# An antibody Fv against a DUF4258 domain-containing protein from the DPANN group

Target: MALKIRYSKYAREQMVLRGITEREVEEGIRKGIKQFQPPNKILSEYSYYTVVYKKIKDTCFVITIKPRW

Starting Fv, with heavy (HC) and light (LC) chains each numbered sequentially: VH: QVQLQESGAEVMKPGASVKISCKATGYSSSSHPMEWVKQRPGHGLEWIGEIFPANGRTYYNEKFKGKATFTADTSSNTAYMQLSSLTSEDSAVYYCARTIFGNAYWGQGTTLTVSS VL: DIELTQSPATLSVTPGDSVSLSCRASQSVYNYLHWYQQKSHESPRLLIKYANQLMSGIPSRFSGSGSGTDFTLSINSVETEDFGMYFCQQGNTRAPTFGGGTKLEIK

A model of the two together, with the target as the first chain:
């Protein structure tokens, strides 16, 4: 099942900086361990990075990618 | 509550190998990687690497490639680090550790003494 | 690898003194800088995450500041239980690294 994923400008910059691909972001969203961060953020911890996103309808909007540590 | 329990102290001769265990309780250990850290007096702390127990994937600090080997047994929630070809430089306290959403959990440390 | 340089190496104080410990990174680690305390014969204890976020159960006399390359751990009115080693750890890169530590000892 394909995820609908959109990226903020900041998320794109972090992906370039950290060498993290769109495939890795999707894998992180699918397989990461989730924590809800009020008011509306989801953190998905996966591998060496955390995907920070929110759900907008059926789309995952990626706010940033940060290191897991 | 996450707890990490390591195996006991070891005294080994140069050239031998040793296997240190780290048993996790209180949280599914297959969900986050287990990390390993070396501490020598006067040398501080060095991150050795990590293992993802669910799929067996590993990542090693270049400094420790060929020295350390990680394995895990998910049925017992236990991670292992084997150190090979021991020298006096391997004498240290070894910690297992885990970071879960910014919370750090550390084993009690395993002291390894390598002497002839 | 990102090198973390801690200063001073040793800080001798009397209980009640206020102190600041420095950690400098060889390149920006943004706010991914954490502070640990380690007492003799104990495992490291996380005090502060992300430069300035005090961990639950850590006394409010501990605080952290800084971003990028320059970071400070402050202890307001040192208590006898605070003596020990303090080190910083960066989590910005895979192969996190640790500073060499500052020993806080009784004068």
């Amino acid at each position: 099942m394909a995820l609908k994923i959109r990226y903020s400008k900041y998320a794109r910059e972090q992906m370039v900086l950290r060498g993290i691909t769109e495939r890795e972001v999707e894998e992180g969203i699918r397989k990461g361990i989730k924590q809800f961060q009020p008011p509306n953020k989801i953190l998905s911890e996966y591998s060496y990075y955390t995907v920070v996103y929110k759900k907008i309808k059926d789309t995952c909007f990626v706010i940033t990618i940060k290191p897991r540590w | 509550q996450v707890q990490l329990q390591e195996s006991g102290a070891e005294v080994m001769k140069p050239g031998a190998s040793v296997k240190i265990s780290c048993k996790a309780t209180g949280y599914s250990s297959s969900s986050h990687p287990m990390e390993w850290v070396k501490q020598r007096p006067g040398h501080g702390l060095e991150w050795i690497g990590e293992i993802f127990p669910a799929n067996g994937r590993t990542y090693y600090n270049e400094k420790f490639k060929g020295k350390a080997t990680f394995t895990a047994d998910t049925s017992s929630n236990t991670a292992y680090m084997q150190l090979s070809s021991l020298t006096s430089e391997d004498s240290a306290v070894y910690y297992c550790a885990r970071t879960i959403f910014g919370n750090a959990y550390w084993g009690q440390g395993t002291t390894l003494t390598v002497s002839s | 690898d990102i090198e973390l340089t801690q200063s001073p190496a040793t800080l001798s104080v009397t209980p009640g003194d206020s102190v600041s410990l420095s950690c400098r990174a060889s390149q920006s680690v943004y706010n991914y800088l954490h502070w640990y305390q380690q007492k003799s014969h104990e495992s490291p204890r996380l005090l502060i995450k992300y430069a300035n976020q005090l961990m639950s159960g850590i006394p409010s006399r501990f605080s952290g500041s800084g971003s990028g390359t320059d970071f400070t751990l402050s202890i307001n009115s040192v208590e006898t239980e605070d003596f020990g080693m303090y080190f910083c750890q960066q989590g910005n890169t895979r192969a996190p690294t640790f500073g060499g530590g500052t020993k806080l000892e009784i004068k």

Every structure and outcome here was predicted computationally, and none was tested by experiment.

## The contacts at target Arg18 and Trp69

We first altered the binder by HC Phe52→Trp + LC Asn92→His, and its predicted grip loosened. Trp52 still lay against target Ser47, while His92 kept the hydrogen bonds to target Arg18 and reached Leu17. Those contacts didn't explain the loss, and the start remained our working design.

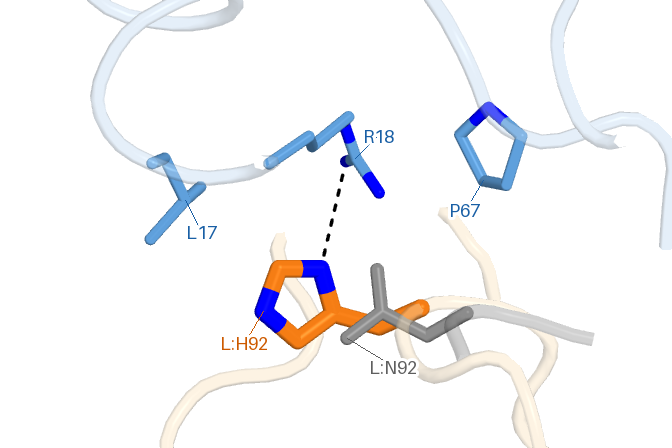
LC Asn92→His near target Leu17, Arg18 and Pro67, with the old side chain gray, the new one orange and target residues blue. Dashes in these pictures mark polar contacts in a single prediction; the text counts only contacts that most of the models share.

In the HC Ala54→Glu + HC Thr99→Val mutant, the modelled interaction was strengthened. Thr99 had only grazed target Trp69, whereas valine packed against it, plausibly because a nonpolar group suited that ring. Glu54 found no steady partner, though we couldn't separate the edits. This became the working design.

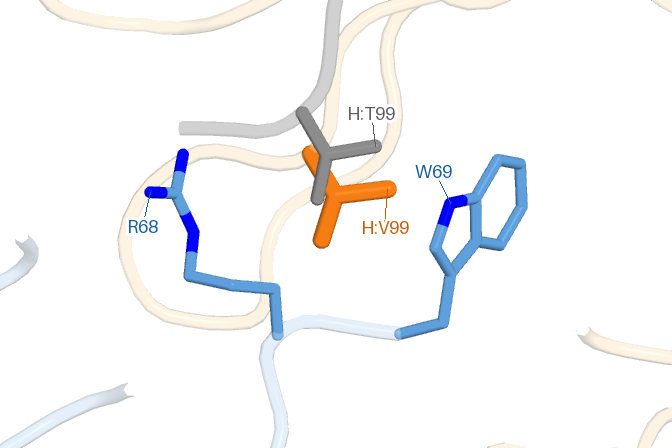
HC Thr99→Val beside target Arg68 and Trp69.

The way I saw it, HC Ser29→Leu + LC Pro96→Tyr was a loss for predicted binding. Leu29 gave up serine's faint touch on target Ile33. Tyrosine met target Trp69 as proline had, but HC Glu35 lost its hydrogen bond there.

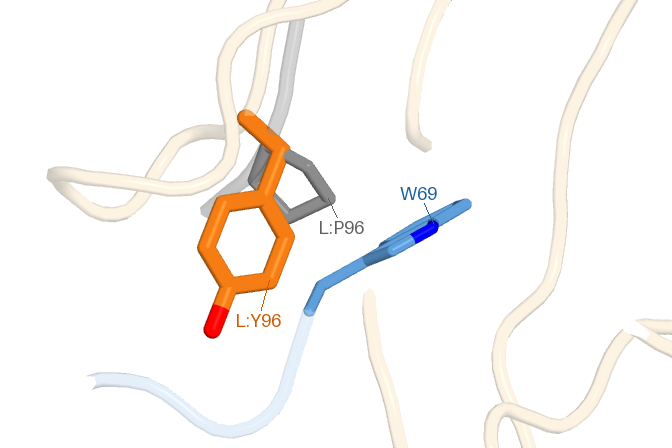
LC Pro96→Tyr beside target Trp69.

## HC position 101 and the light-chain loops

In this model, HC Ser31→Ala + HC Phe101→Trp + LC Ala95→Leu + LC Pro96→Gln appeared to leave binding no better or worse. Trp101 covered the same target strand patch as phenylalanine: Ile33, Lys34, Gln35, Leu43 and Glu45. Ala31 gained a backbone hydrogen bond to target Ser47, Leu95 made no steady contact, and Gln96 scarcely reached target Trp69. Perhaps gains and losses cancelled. We kept the working design.

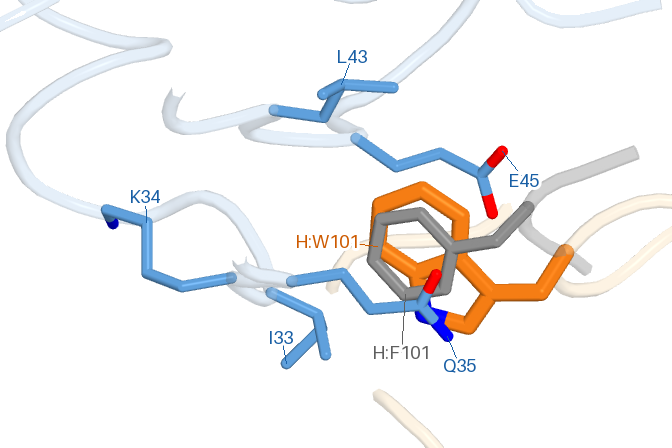
HC Phe101→Trp at target Ile33, Lys34, Gln35, Leu43 and Glu45.

With HC Ile100→Val + HC Phe101→Leu + LC Gly91→Asp + LC Asn92→Lys, the predicted grip loosened drastically. The model couldn't place the binder reliably, so there were no new contacts to read. Losing the ring at 101 was one suspect, and putting lysine near the positive target Arg18 was another.

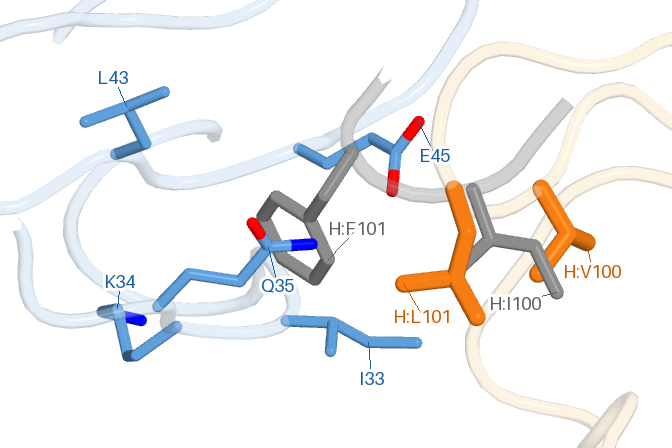
HC Phe101→Leu + HC Ile100→Val near target Ile33, Leu43 and Glu45.

In the HC Phe52→Asp + LC Arg94→Gln mutant, the computed interaction was weakened. Gln94 still rested on target Tyr48, but Asp52 lost touch with target Ser47. A charge with no partner may have been costly.

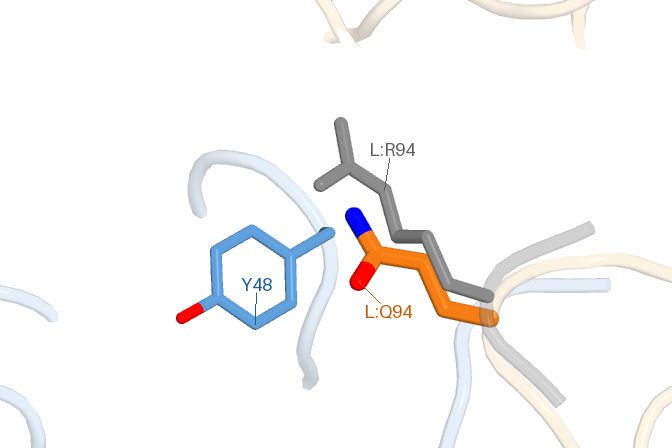
LC Arg94→Gln beside target Tyr48.

I read LC Tyr32→Gly + LC Pro96→Trp as a large loss for predicted binding. Tyr32 had lain against target Lys66 and Pro67, and glycine had no side chain to offer them. Trp96 still met target Trp69, but the pose shifted, possibly for want of the tyrosine's support.

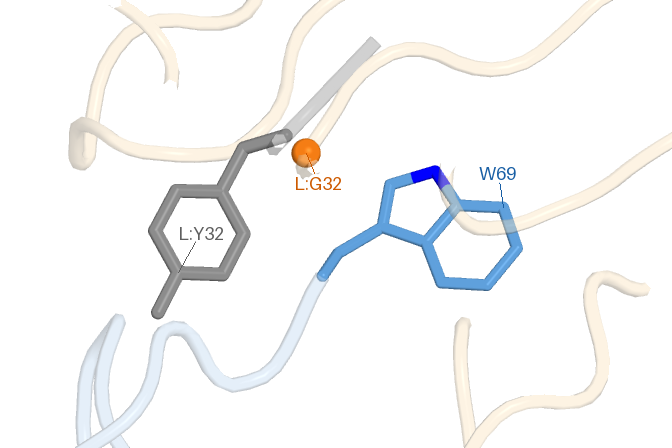
LC Tyr32→Gly near target Trp69, with the earlier binder overlaid on the mutant's pose.

In the model, HC Ile100→Leu + HC Phe101→Leu + LC Tyr30→His + LC Tyr32→Ser left the binder far worse at binding, with no dependable pose. Aromatic contacts with the target's strand patch, Leu17 and Pro67 had been altered together, so no single edit could be blamed.

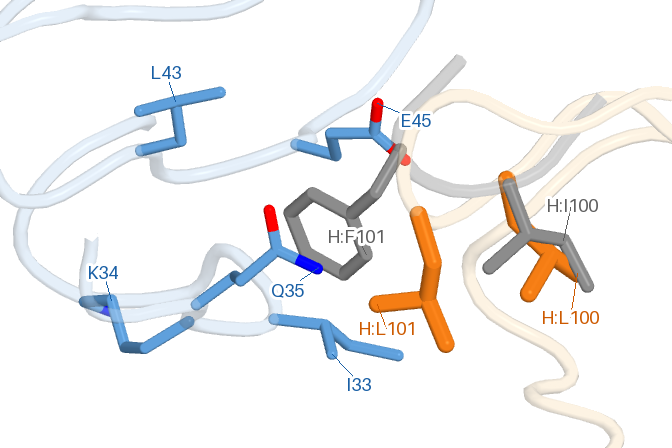
HC Phe101→Leu + HC Ile100→Leu, overlaid on the working design's pose near target Ile33, Leu43 and Glu45.

## Around the target's helices and Tyr46

We next made HC Phe52→Asn + LC Asn92→Tyr, and the predicted grip tightened. Tyr92 gave up the side-chain hydrogen bond to target Arg18, kept the backbone one, and took over target Leu17 from LC Tyr30. Asn52 only brushed target Ser47, while HC Ser31 formed a backbone hydrogen bond with it. Perhaps the smaller, neutral residue let the heavy chain settle. This became the working design.

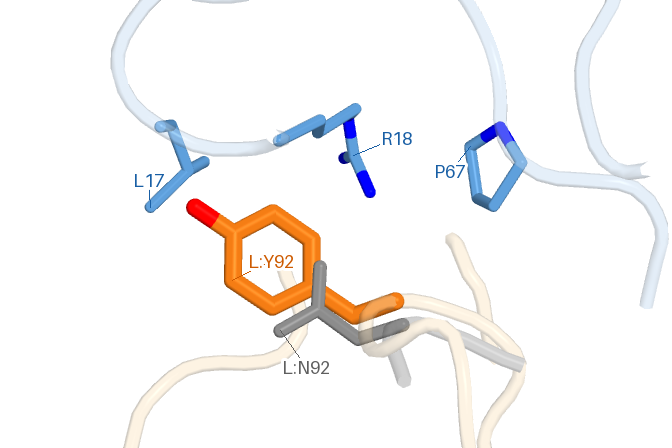
LC Asn92→Tyr near target Leu17, Arg18 and Pro67.

In the HC Ser29→Leu + HC Glu54→Gln + HC Val99→Leu + LC Arg94→Gly mutant, the modelled interaction was greatly weakened, and no trustworthy pose emerged. In the working design, Glu54 now had a salt bridge to target Lys31 and a hydrogen bond to Tyr46. Glutamine removed that charge, while the other edits changed side chains facing target Ile33, Trp69 and Tyr48. Any could have mattered.

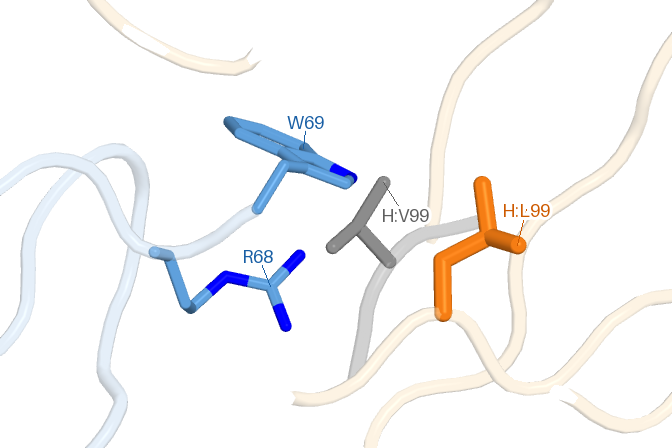
HC Val99→Leu near target Arg68 and Trp69.

To my eye, LC Gly91→Lys + LC Pro96→Met was a heavy loss for predicted binding. Lysine pressed on target Trp69, which glycine had hardly touched, while Met96, HC Glu35 and HC Trp47 lost contact with that ring. I suspected there was little room for a long, charged side chain at 91.

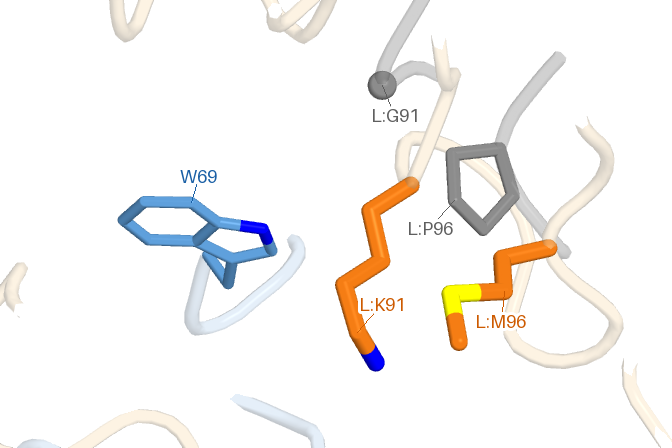
LC Gly91→Lys + LC Pro96→Met near target Trp69.

In this model, HC Glu54→His + HC Ala97→Thr appeared to leave the binder much worse at binding. Histidine still touched target Lys31 and Tyr46, but lacked the salt bridge to the former and the hydrogen bond to the latter. Thr97 lost alanine's marginal contact with target Trp69. The missing negative charge seemed the likelier cause.

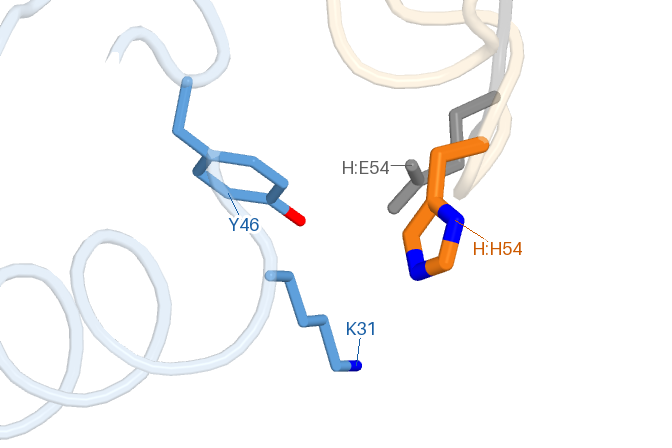
HC Glu54→His beside target Lys31 and Tyr46.

## The heavy-chain loops

Altering the binder by HC Phe101→Lys + LC His34→Asp sharply loosened its predicted grip. Lys101 kept the backbone hydrogen bond to target Glu45 but none of the ring's packing, and Asp34 lost histidine's hydrogen bond to the target Trp69 backbone. Apparently a nearby opposite charge wasn't enough to make up for these losses.

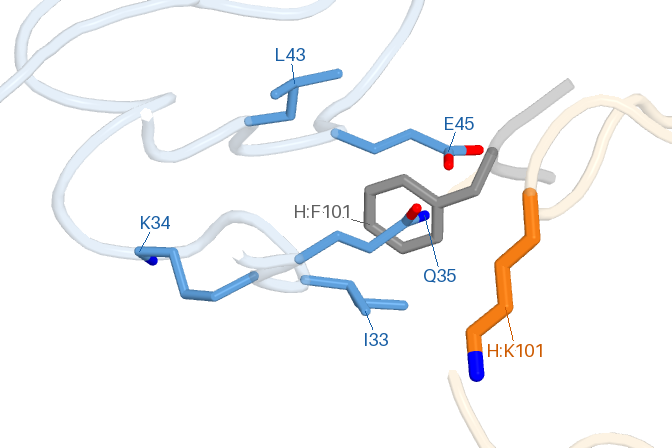
HC Phe101→Lys at target Ile33, Lys34, Gln35, Leu43 and Glu45.

In the HC Asn52→Ile + LC Arg94→Lys mutant, the computed interaction was weakened. Isoleucine packed more closely on target Ser47, and lysine stayed on target Tyr48, so the contacts offered no clear reason.

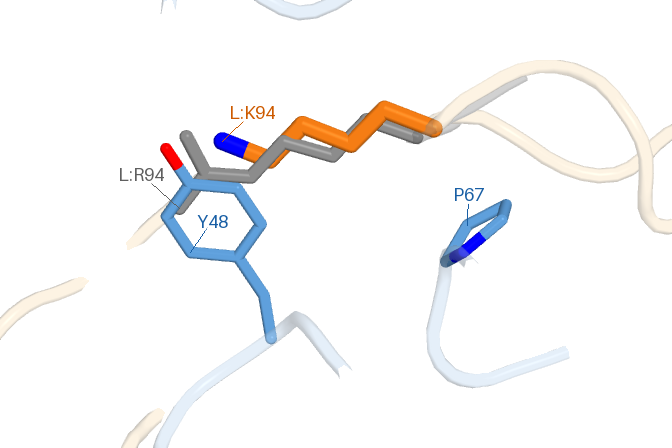
LC Arg94→Lys near target Tyr48 and Pro67.

As I saw it, HC Val99→Pro + HC Phe101→Tyr was a major loss for predicted binding. Pro99 kept valine's contacts and added a backbone hydrogen bond to target Arg68, but Tyr101 no longer covered target Lys34, Leu43 or Glu45. The hydroxyl may have fitted poorly, or proline may have constrained the loop.

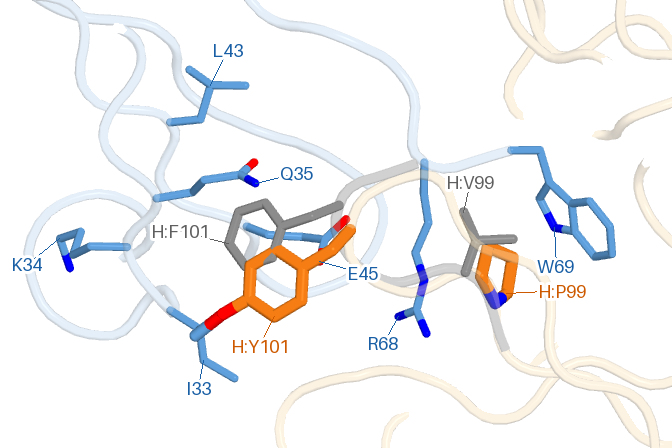
HC Phe101→Tyr + HC Val99→Pro near target Ile33, Gln35, Arg68 and Trp69.

In the model, HC Ser31→Ala + HC Pro33→Asn + HC Phe101→Trp + LC Pro96→Trp appeared to leave the binder better at binding. Trp101 covered the full strand patch, and Trp96 met target Trp69, which lost its HC Glu35 hydrogen bond. Ala31 moved from target Tyr46 to Ile33, and Asn33 stayed on target Ser47. HC Asn52 gained a hydrogen bond to target Tyr46, and HC Arg57 a salt bridge to target Glu27. Both tryptophans had appeared earlier without a gain, so context probably mattered. This became the working design.

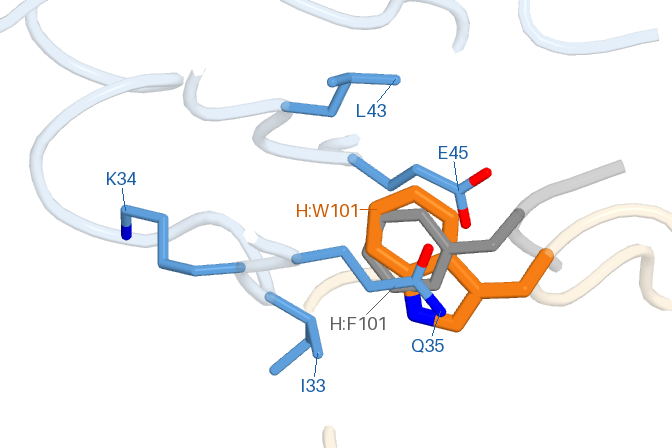
HC Phe101→Trp at target Ile33, Lys34, Gln35, Leu43 and Glu45.

With HC Arg57→Thr + HC Gly102→Ser, the predicted grip stayed about as it was. The salt bridge to target Glu27 vanished, but HC Asn55 hydrogen-bonded there instead, perhaps compensating. Ser102, like glycine, only skimmed target Trp69. We kept the working design.

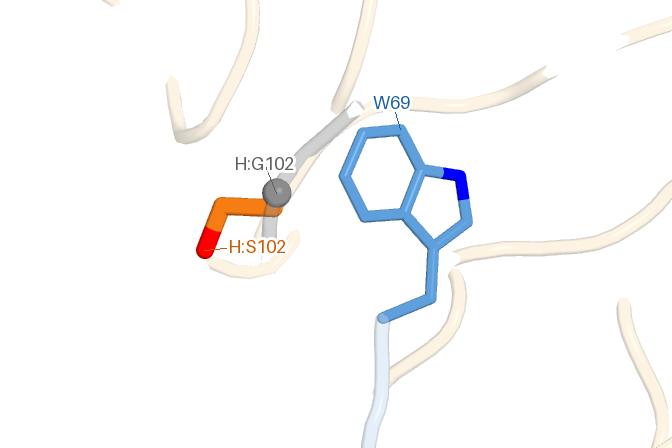
HC Gly102→Ser near target Trp69.

## What the target wants

The best design carried HC Ser31→Ala + Pro33→Asn + Phe52→Asn + Ala54→Glu + Thr99→Val + Phe101→Trp, together with LC Asn92→Tyr + Pro96→Trp. It was predicted to bind far better than the start, with a confidently modelled interface.

Its sequence was: VH: QVQLQESGAEVMKPGASVKISCKATGYSSSAHNMEWVKQRPGHGLEWIGEINPENGRTYYNEKFKGKATFTADTSSNTAYMQLSSLTSEDSAVYYCARVIWGNAYWGQGTTLTVSS VL: DIELTQSPATLSVTPGDSVSLSCRASQSVYNYLHWYQQKSHESPRLLIKYANQLMSGIPSRFSGSGSGTDFTLSINSVETEDFGMYFCQQGYTRAWTFGGGTKLEIK

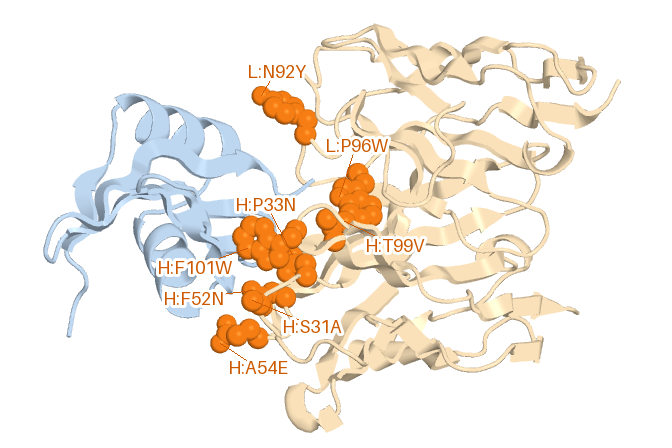
The final complex, with the target pale blue, the binder pale orange and side chains that differ from the start as orange spheres.

The predictions favored phenylalanine or tryptophan at HC 101, spread over the target's strand patch, with a backbone hydrogen bond to Glu45. They favored enclosing target Trp69 with HC Val99, LC Tyr32 and LC Trp96, supported by hydrogen bonds from LC His34, Tyr36 and Gln89. Around the edges, they favored a negative charge at HC 54 for target Lys31, a small neutral amide at HC 52 for target Tyr46, tyrosine at LC 92 near target Arg18, and arginine at LC 94 against target Tyr48.

The predictions argued against leucine, lysine or tyrosine at HC 101, small residues at LC 32, charged ones at LC 91, and removing the charge at HC 54. Since edits always came in groups, each of these preferences remained an inference.